# Tuning an antibody against a BrnT toxin

The starting design is an antibody Fv, a pair of heavy and light variable domains, modelled against a BrnT family toxin from Moraxellaceae. All structures and binding effects here are computed predictions, not measurements.

Target: MDCLELFMIFEWDENKNRSNIQKHKVSFDQAKDIFGVQTTIFVQDEIVDGEQRWKAIGTYNGISYLLVVHTYHSDDGEEYIRIISARKLSTGELTRWLS

Starting design: VH: EVQLVQSGAEVKKPGASVKVSCKASGFTSTNYAIHWVRQRPGQGLEWIGWIRMDDGLAMFDPKFQGKARITVDASISTAYLELSRLRSDDTAVYYCSRSWLGYWGQGTLVTVSS VL: AVVMTQTPLSLPVTLGQPASISCKSSQSLVNSYGNTKLNWFQQRPGQSPKRLIYLVSNRSSGVPDRFSGSGSGTDFTLKISRVEAEDLGVYYCWQGLIVPLTFGQGTKLEIK

Here is the predicted structure of the unmutated complex.
């Protein structure tokens, strides 16, 4: 299926963005770019406090692959993505996710 | 209350450019996208492109590549559609829209005549 | 590009009777999260378009319940249970999934 995710409204906790930058050297601004890339993989993750989490795995700027944990909801036809965390994938992890 | 107010009608000569504005008000978030849609006289609706208001990322229908430019001034909640090298078949009503086309501006008639 | 095909393109109606409009997409409109990105719009003469239905079957605020949408995958239907005079105009389906985002050709609802 060649579905391209074209438009999302992104939101996040700015405190979590700052700590994510410090811990993983990835900002949530950078992370959101993978959601517009056709080859990005979307996988259901765990349910936390009754909320379904997802993993998005894709490449930003064509160089590194990211793993982005997020939630998704739709309201009045708009799609909302709340970014929870983002980090770079190691070579080993990348082989596992993309093979 | 949510409003999209567009700039007024334009009359242009072939070869000119035009810049149509769309000011958004009544929205609680600046994190949204604006779509542009064209309707030529007696014709259906054609999607031109969209822009995210917070970072200015834009995408277009390929048939408008080089014809249309979409920009944003987030400080005044305004998106712009610029059309260049106008031809008579660019005569149309141009709409801006938000919330997956749930809210529409009043439309801007652009007339291109020699 | 995803082609949206509406039938019929012209629909003469008698007031008070039902009307049905078909829209077929050349590709699935289901996104990665399971939502189907198909909307219906109404354009009355001389007015801006108005969204009637989003995500296949959800009525937008203020839309009368005589309008209903249904379908799945690639086949979609807009129904009006009893046509009123204010329903006359042009109806469009639209897919919001794959760039370029595309409308159907439109269906003109008019009095016989």
């Amino acid at each position: 299926m060649d579905c391209l995710e074209l438009f999302m409204i992104f939101e996040w906790d700015e405190n979590k963005n700052r700590s994510n930058i410090q811990k993983h050297k990835v900002s949530f601004d950078q992370a959101k770019d993978i959601f517009g890339v056709q080859t990005t993989i979307f996988v259901q993750d765990e349910i936390v406090d009754g909320e379904q989490r997802w993993k998005a795995i894709g490449t930003y700027n064509g160089i590194s692959y990211l793993l982005v944990v997020h939630t998704y909801h739709s309201d009045d036809g708009e799609e909302y993505i709340r970014i929870i965390s983002a980090r770079k994938l190691s070579t080993g992890e990348l082989t596992r996710w993309l093979s | 209350e949510v409003q999209l107010v567009q700039s007024g009608a334009e009359v242009k000569k072939p070869g000119a450019s035009v810049k149509v504005s769309c000011k958004a008000s009544g929205f609680t978030s600046t994190n949204y996208a604006i779509h542009w849609v064209r309707q030529r006289p007696g014709q259906g609706l054609e999607w031109i492109g969209w822009i995210r208001m917070d970072d200015g990322l834009a995408m277009f229908d390929p048939k408008f590549q080089g014809k249309a430019r979409i920009t944003v001034d987030a400080s005044i909640s305004t998106a712009y559609l610029e059309l260049s090298r106008l031809r008579s078949d660019d005569t149309a009503v141009y709409y801006c829209s938000r919330s997956w086309l749930g809210y529409w501006g009043q439309g801007t008639l652009v007339t291109v005549s020699s | 590009a995803v082609v949206m095909t509406q039938t019929p393109l012209s629909l003469p109606v008698t007031l008070g009777q039902p009307a049905s409009i078909s829209c077929k997409s050349s590709q699935s409109l289901v996104n990665s999260y399971g939502n189907t990105k198909l909307n219906w719009f109404q354009q009355r003469p001389g007015q801006s378009p108005k969204r009637l239905i989003y995500l296949v079957s959800n009525r937008s605020s203020g839309v009368p319940d005589r309008f209903s949408g249904s379908g799945s995958g690639t086949d979609f239907t807009l129904k009006i249970s009893r046509v009123e005079a204010e329903d006359l105009g042009v109806y469009y389906c639209w897919q919001g999934l794959i760039v370029p985002l595309t409308f159907g050709q439109g269906t003109k609802l008019e009095i016989k």

Numbering runs sequentially along each chain, not by an antibody scheme. The heavy chain lies against target L6, F7, I9 and F10, and forms salt bridges with target K32. The light chain's CDR1 loop meets the target's strands around F42, W54 and Y72. Both chains touch the target stretch from D76 to E79.

## Variant 1

Light N31 hydrogen-bonds to target Y72 and E79, light Y54 rests on target D76 and G77, and light I98 grazes target D2 and L4. Does light N31I/Y54W/I98L raise, lower or preserve binding?

It is predicted to lower it. Light W54 adds contact with target S74 and D75, and light L98 only brushes target C3. Light I31 touches target Y72 but cannot hydrogen-bond through its side chain, a plausible cost.

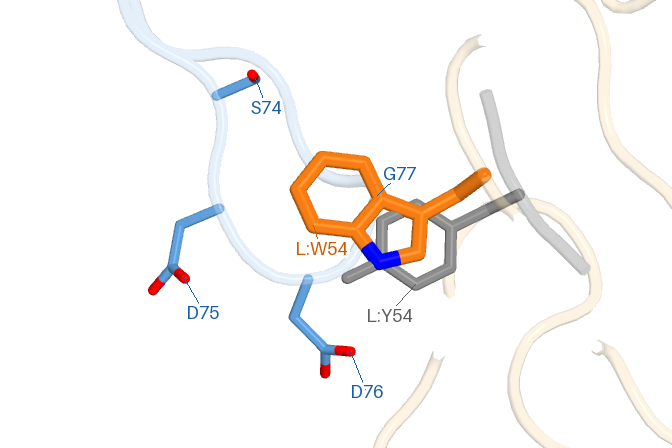
Light Y54W beside target S74, D75, D76 and G77, with the old side chain gray, the new one orange and the target blue. These views use one predicted model apiece and draw its polar contacts as dashes; only those that persist from model to model count as bonds in the text.

## Variant 2

Light Y33 nestles among target M8, F42, W54, H70, Y72 and I81, hydrogen-bonding to H70. Light I98 and V99 make little or no contact. Should light Y33F/I98P/V99M be avoided?

Yes, predicted binding drops sharply, and no reliable pose emerges. The missing tyrosine hydroxyl or a proline-constrained CDR3 could be responsible.

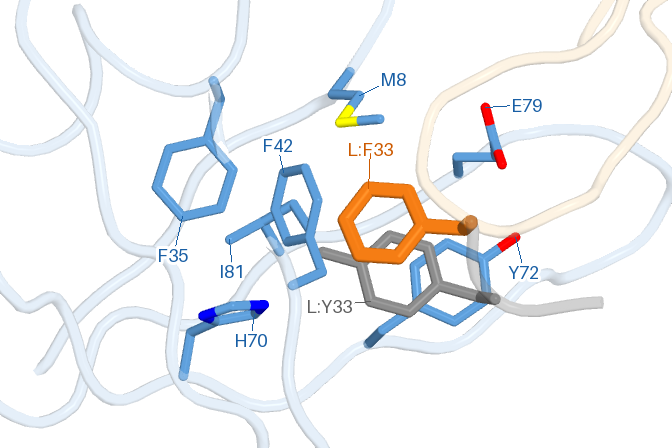
Light Y33F with target M8, F42, H70, Y72 and I81.

## Variant 3

Heavy R52 lies against target F10, near the like charge of target K32, while light N31 bonds to target Y72 and E79. If built, would heavy R52V with light N31R beat the starting design?

Probably not; it is expected to fall far short, and its placement is uncertain. Valine may lack the reach, or arginine may crowd a site that fits asparagine.

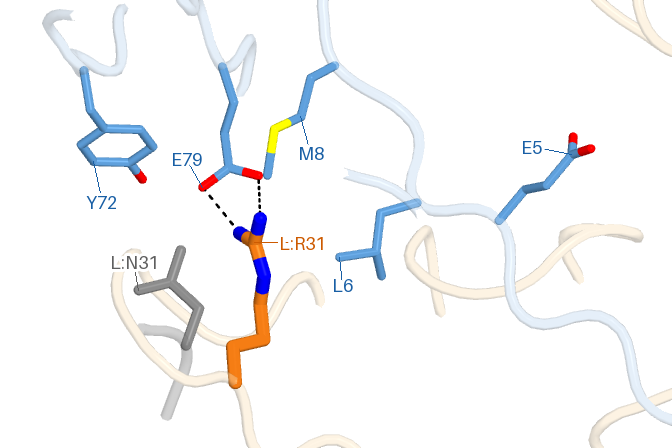
Light N31R near target M8, Y72 and E79.

## Variant 4

Heavy N31 touches target I9 and hydrogen-bonds to the target F10 backbone. Light S32 bonds to target E5 and touches target F42; light L101 has no steady contact. What does heavy N31L with light S32D/L101H do to binding?

Predicted binding falls steeply, with no trustworthy pose. Leucine cannot supply asparagine's hydrogen bond, and aspartate may repel target E5.

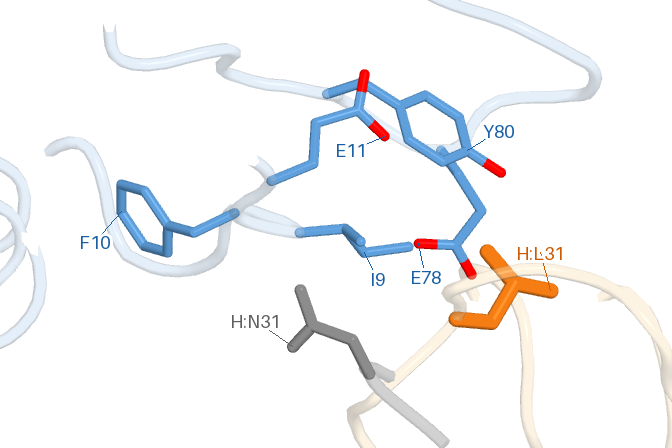
Heavy N31L, overlaid on the earlier pose, near target I9, F10 and E11.

## Variant 5

Heavy L57 has no steady contact, and light S32 meets target E5 and F42. Is heavy L57K with light S32T one to avoid?

No, it boosts predicted binding and becomes the best design so far. Light T32 keeps both contacts, heavy K57 grazes target D33, and heavy R52 gains target I9. Lysine may suit this acidic target, though neither substitution is tested alone.

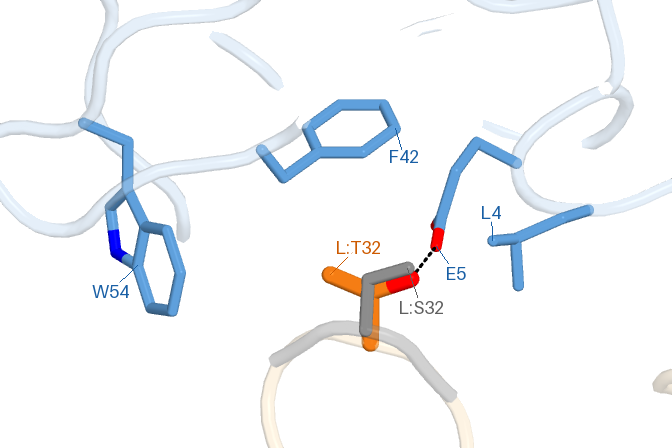
Light S32T with target L4, E5, F42 and W54.

## Variant 6

Heavy Y32 and D54 now only brush target I9 and F10, respectively, while light Y54 covers target D76 and G77. Would heavy Y32R/D54T with light Y54R outdo the best design so far?

Probably not; it is predicted to be much weaker. Heavy R32 gains a salt bridge to target D75, but heavy T54 and light R54 make almost no contact. Heavy N31 and R52 lose bonds to the target F10 and M8 backbone, which may outweigh the gain.

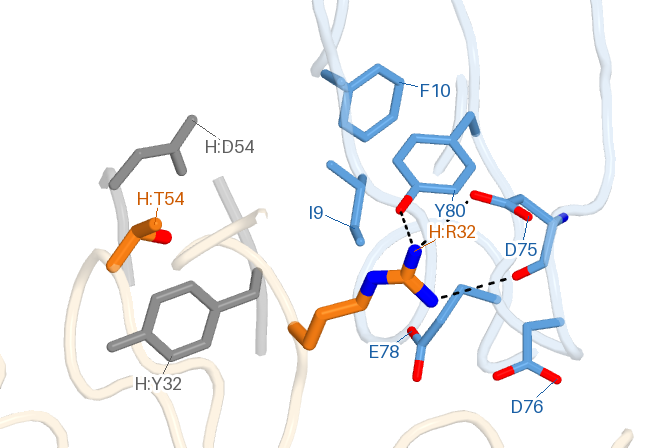
Heavy Y32R/D54T near target I9, F10, D75, E78 and Y80.

## Variant 7

Light N31 currently bonds to target E79, and light L101 touches target F7. Does light N31V/L101Y strengthen, weaken or preserve binding?

It weakens predicted binding greatly. Light Y101 still meets target F7, but light V31 loses contact and the pose shifts. A lost polar anchor or the bulkier ring may displace the antibody.

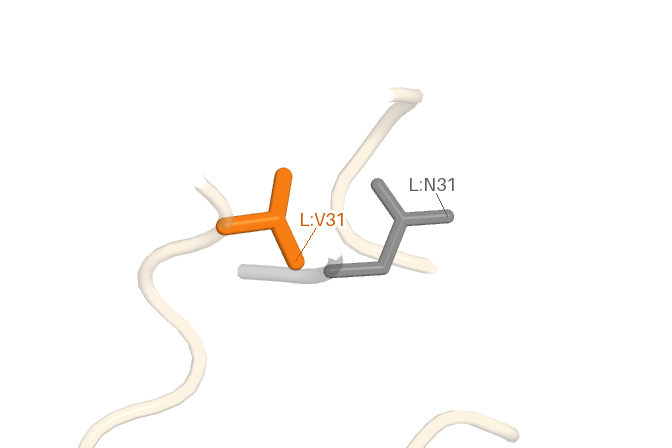
Light N31V, with the old binder overlaid on the new pose and no target residue close enough to draw.

## Variant 8

Light Y33 occupies the pocket around target H70, and light Y54 lies on target D76 and G77. Should light Y33M/Y54K be passed over?

Yes, modelled binding drops heavily, leaving no dependable pose. Flexible chains probably replace the flat rings poorly.

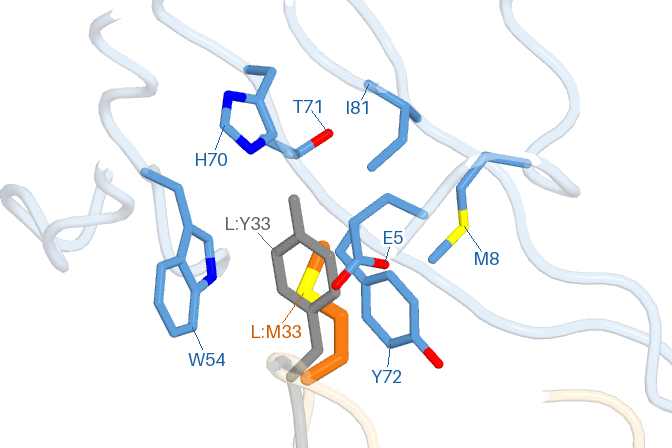
Light Y33M, overlaid on the earlier pose, among target M8, W54, H70, Y72 and I81.

## Variant 9

Heavy W100 contacts target F7, G77 and E78. Light K37 forms a salt bridge with target E79, and light L101 touches target F7. Would heavy W100S with light K37Q/L101S bind better than the best design so far?

Most likely, yes, and the prediction makes it the new best. Heavy S100 keeps a backbone bond to target E78 and adds a bond to the target G77 backbone. Light Q37 and S101 still touch their partners, although the salt bridge is gone. Smaller side chains may let target F7 settle in, since heavy H35 now reaches it.

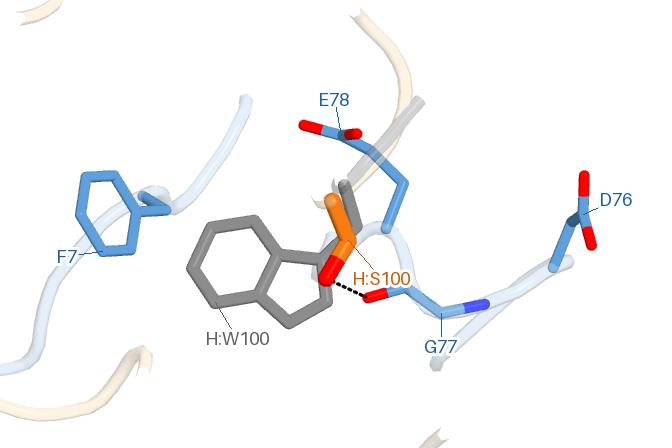
Heavy W100S with target F7, D76, G77 and E78.

## Variant 10

Heavy S99 and S100 both make backbone bonds to target E78, and S100 also bonds to target G77. Does heavy S99E/S100D raise, lower or maintain binding?

It lowers predicted binding. Those bonds disappear, and the new acids sit near target E78 and E79, where repulsion is likely.

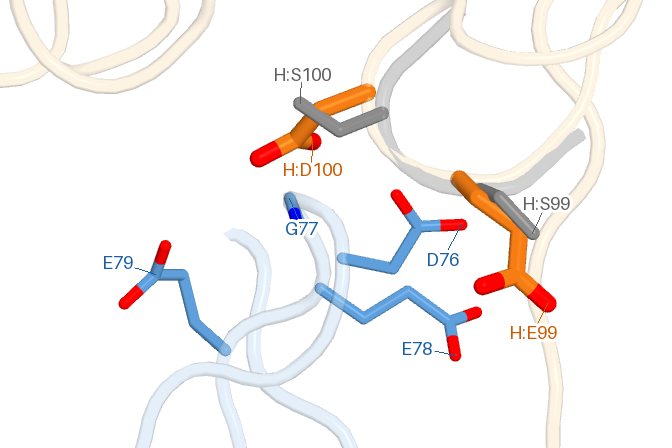
Heavy S99E/S100D beside target D76, G77, E78 and E79.

## Variant 11

Heavy S99 holds target E78 through its backbone, light Y33 bonds to target H70, and light L97 skims target E5 and L6. Should heavy S99F with light Y33F/L97I be avoided?

Yes, the predicted loss is large. Heavy F99 keeps its backbone bond, and light I97 remains peripheral. Light F33 retains the pocket's packing but not the bond to target H70, suggesting that the hydroxyl matters.

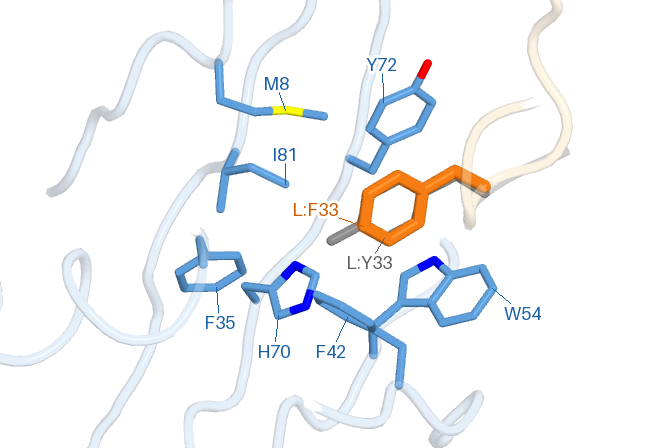
Light Y33F among target F42, W54, H70, Y72 and I81.

## Variant 12

Heavy R52 bonds to the target M8 backbone and lies along target I9 and F10. Light Y33 bonds to target H70, and light Q37 touches target E79. Could heavy R52P with light Y33F/Q37E overtake the best design so far?

Probably not; it is expected to fall short. Heavy P52 loses contact, light F33 lacks the hydrogen bond, and light E37 places its charge beside target E79. Any of these could contribute.

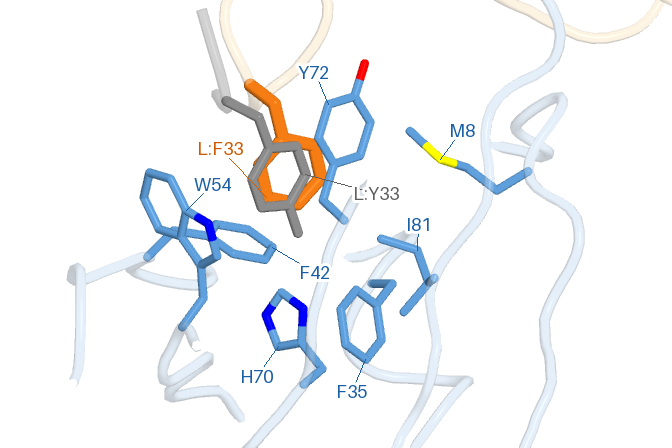
Light Y33F with target M8, F42, W54, H70 and Y72.

## Variant 13

Light G96 just reaches target F7, and light L97 skims target E5 and L6. How does light G96K/L97F affect binding?

Predicted binding is about the same, so the substitutions are not kept. Light K96 meets target F7, bonds to the target G77 backbone and forms a salt bridge with target E78; light F97 only grazes target L4. Heavy S99 loses its backbone bond, but the contacts do not clearly explain the tie.

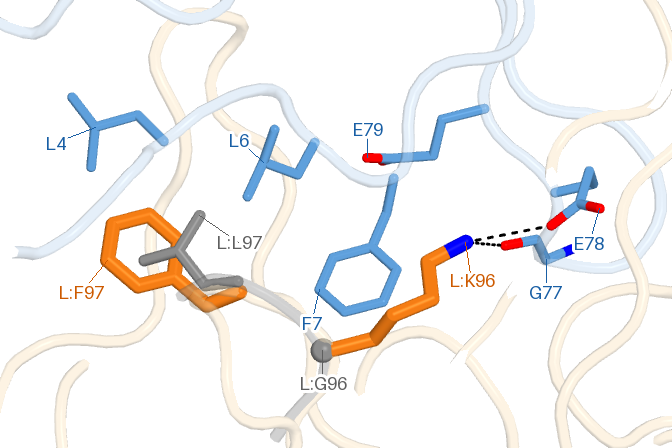
Light G96K/L97F near target L4, F7, G77 and E78.

## Variant 14

Heavy H35 rests against target F7, which light G96 only brushes. Is heavy H35I with light G96L better left out?

Yes, predicted binding declines. Light L96 meets target F7, but heavy I35 lets go. Heavy S99 and S100 lose their backbone bonds to target E78, perhaps the larger cost.

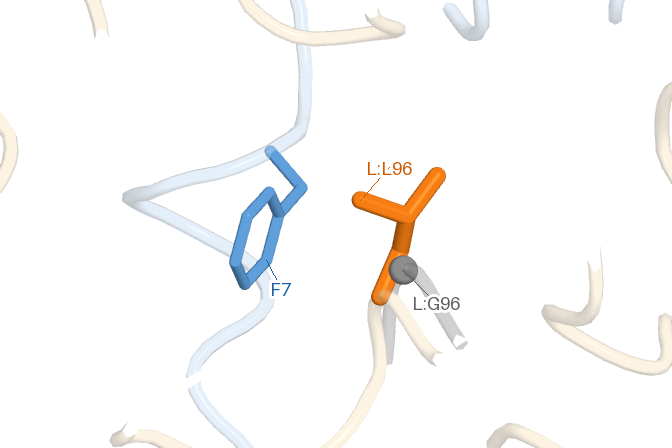
Light G96L beside target F7.

## Variant 15

Light T32 touches target F42, and light V99 has no steady contact. If built, would light T32P/V99A beat the best design so far?

Most likely, yes; it is predicted to bind better and is carried forward. Light P32 touches target L6 as well as F42, and light A99 meets target F7. Heavy M59 and light L97 also close in on target F7 and L6, respectively, suggesting a snugger nonpolar fit.

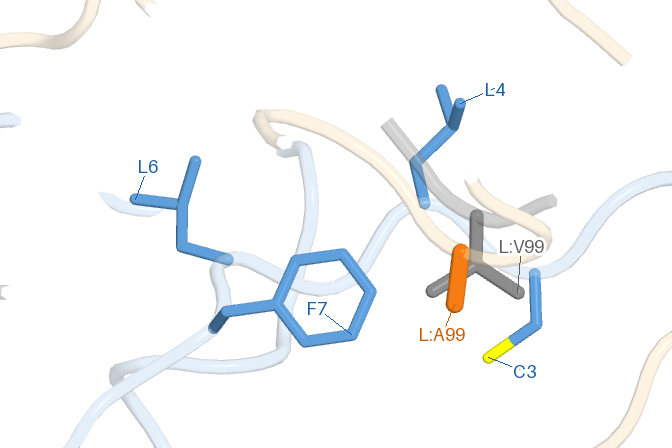
Light V99A with target C3, L4, L6 and F7.

## Variant 16

Heavy D55 forms a salt bridge with target K32, light Y33 fills its pocket, and light L55 grazes target S74. Does heavy D55S with light Y33L/L55N raise, lower or preserve binding?

It lowers predicted binding sharply. The pose shifts, the salt bridge vanishes, and light N55 only brushes target G77. Light L33 misses target W54 and H70, so leucine seems a poor fit for the pocket.

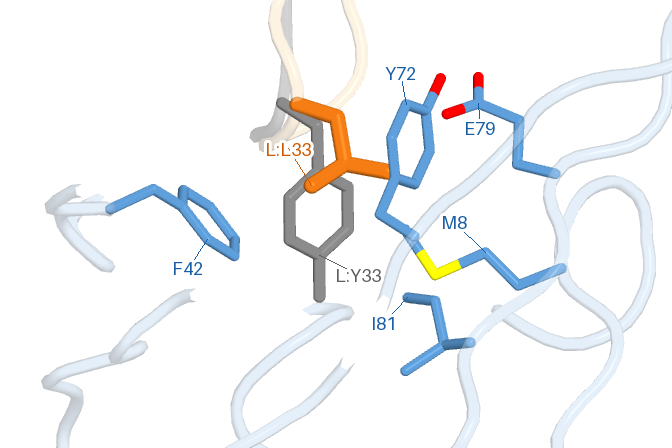
Light Y33L, with the old binder overlaid on the new pose, near target M8, F42, Y72 and E79.

## Variant 17

Heavy Y32 skims target I9, and light N31 now bonds to target Y72. Should heavy Y32W with light N31H be avoided?

Yes, computed binding drops a long way. Heavy W32 gains nothing, light H31 loses the hydrogen bond, and light N35 no longer rests against target Y72. Histidine may fit this small polar site badly.

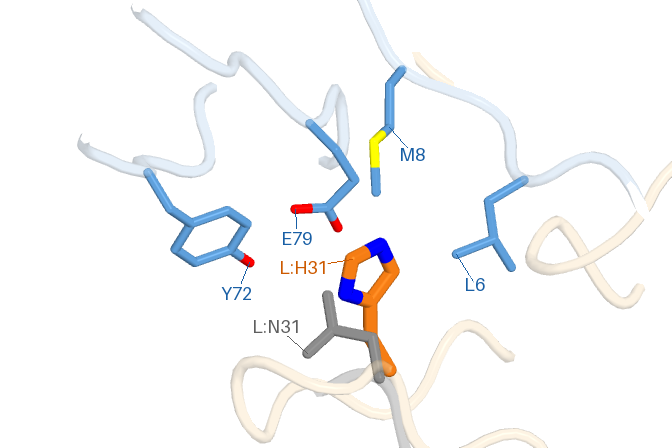
Light N31H near target L6, M8, Y72 and E79.

## What this target wants

The best design overall is variant 15, carrying heavy L57K/W100S and light S32P/K37Q/V99A/L101S. Its interface is modelled with confidence, and its predicted binding is far better than the start's.

Final design: VH: EVQLVQSGAEVKKPGASVKVSCKASGFTSTNYAIHWVRQRPGQGLEWIGWIRMDDGKAMFDPKFQGKARITVDASISTAYLELSRLRSDDTAVYYCSRSSLGYWGQGTLVTVSS VL: AVVMTQTPLSLPVTLGQPASISCKSSQSLVNPYGNTQLNWFQQRPGQSPKRLIYLVSNRSSGVPDRFSGSGSGTDFTLKISRVEAEDLGVYYCWQGLIAPSTFGQGTKLEIK

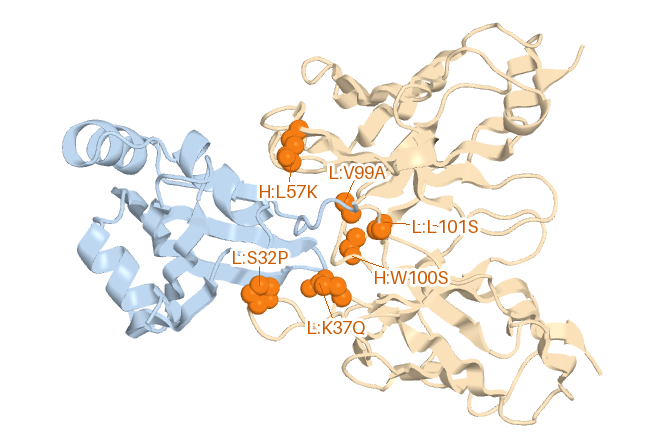
The final complex, with the target pale blue, the binder pale orange and side chains that differ from the start as orange spheres.

The predictions favor tyrosine at light 33, with its ring among target F42, W54, Y72 and I81 and a hydrogen bond to target H70. They also favor asparagine at light 31, bonding to target Y72, and tyrosine at light 54, over target D76 and G77. Every variant replacing one of these fares worse, though always alongside other substitutions.

Around target L6 and F7, the favored design combines compact light P32, A99 and S101 with the larger heavy W47, W50 and M59. Heavy N31, R52 and S100 hydrogen-bond to the target's backbone. Heavy D55, heavy K57 and light R51 offer opposite charges to target K32, E5 and D76, respectively.

The predictions argue against acids near target E78 and E79, and against trading backbone hydrogen bonds for extra side-chain contact. A new salt bridge is no guarantee of improvement.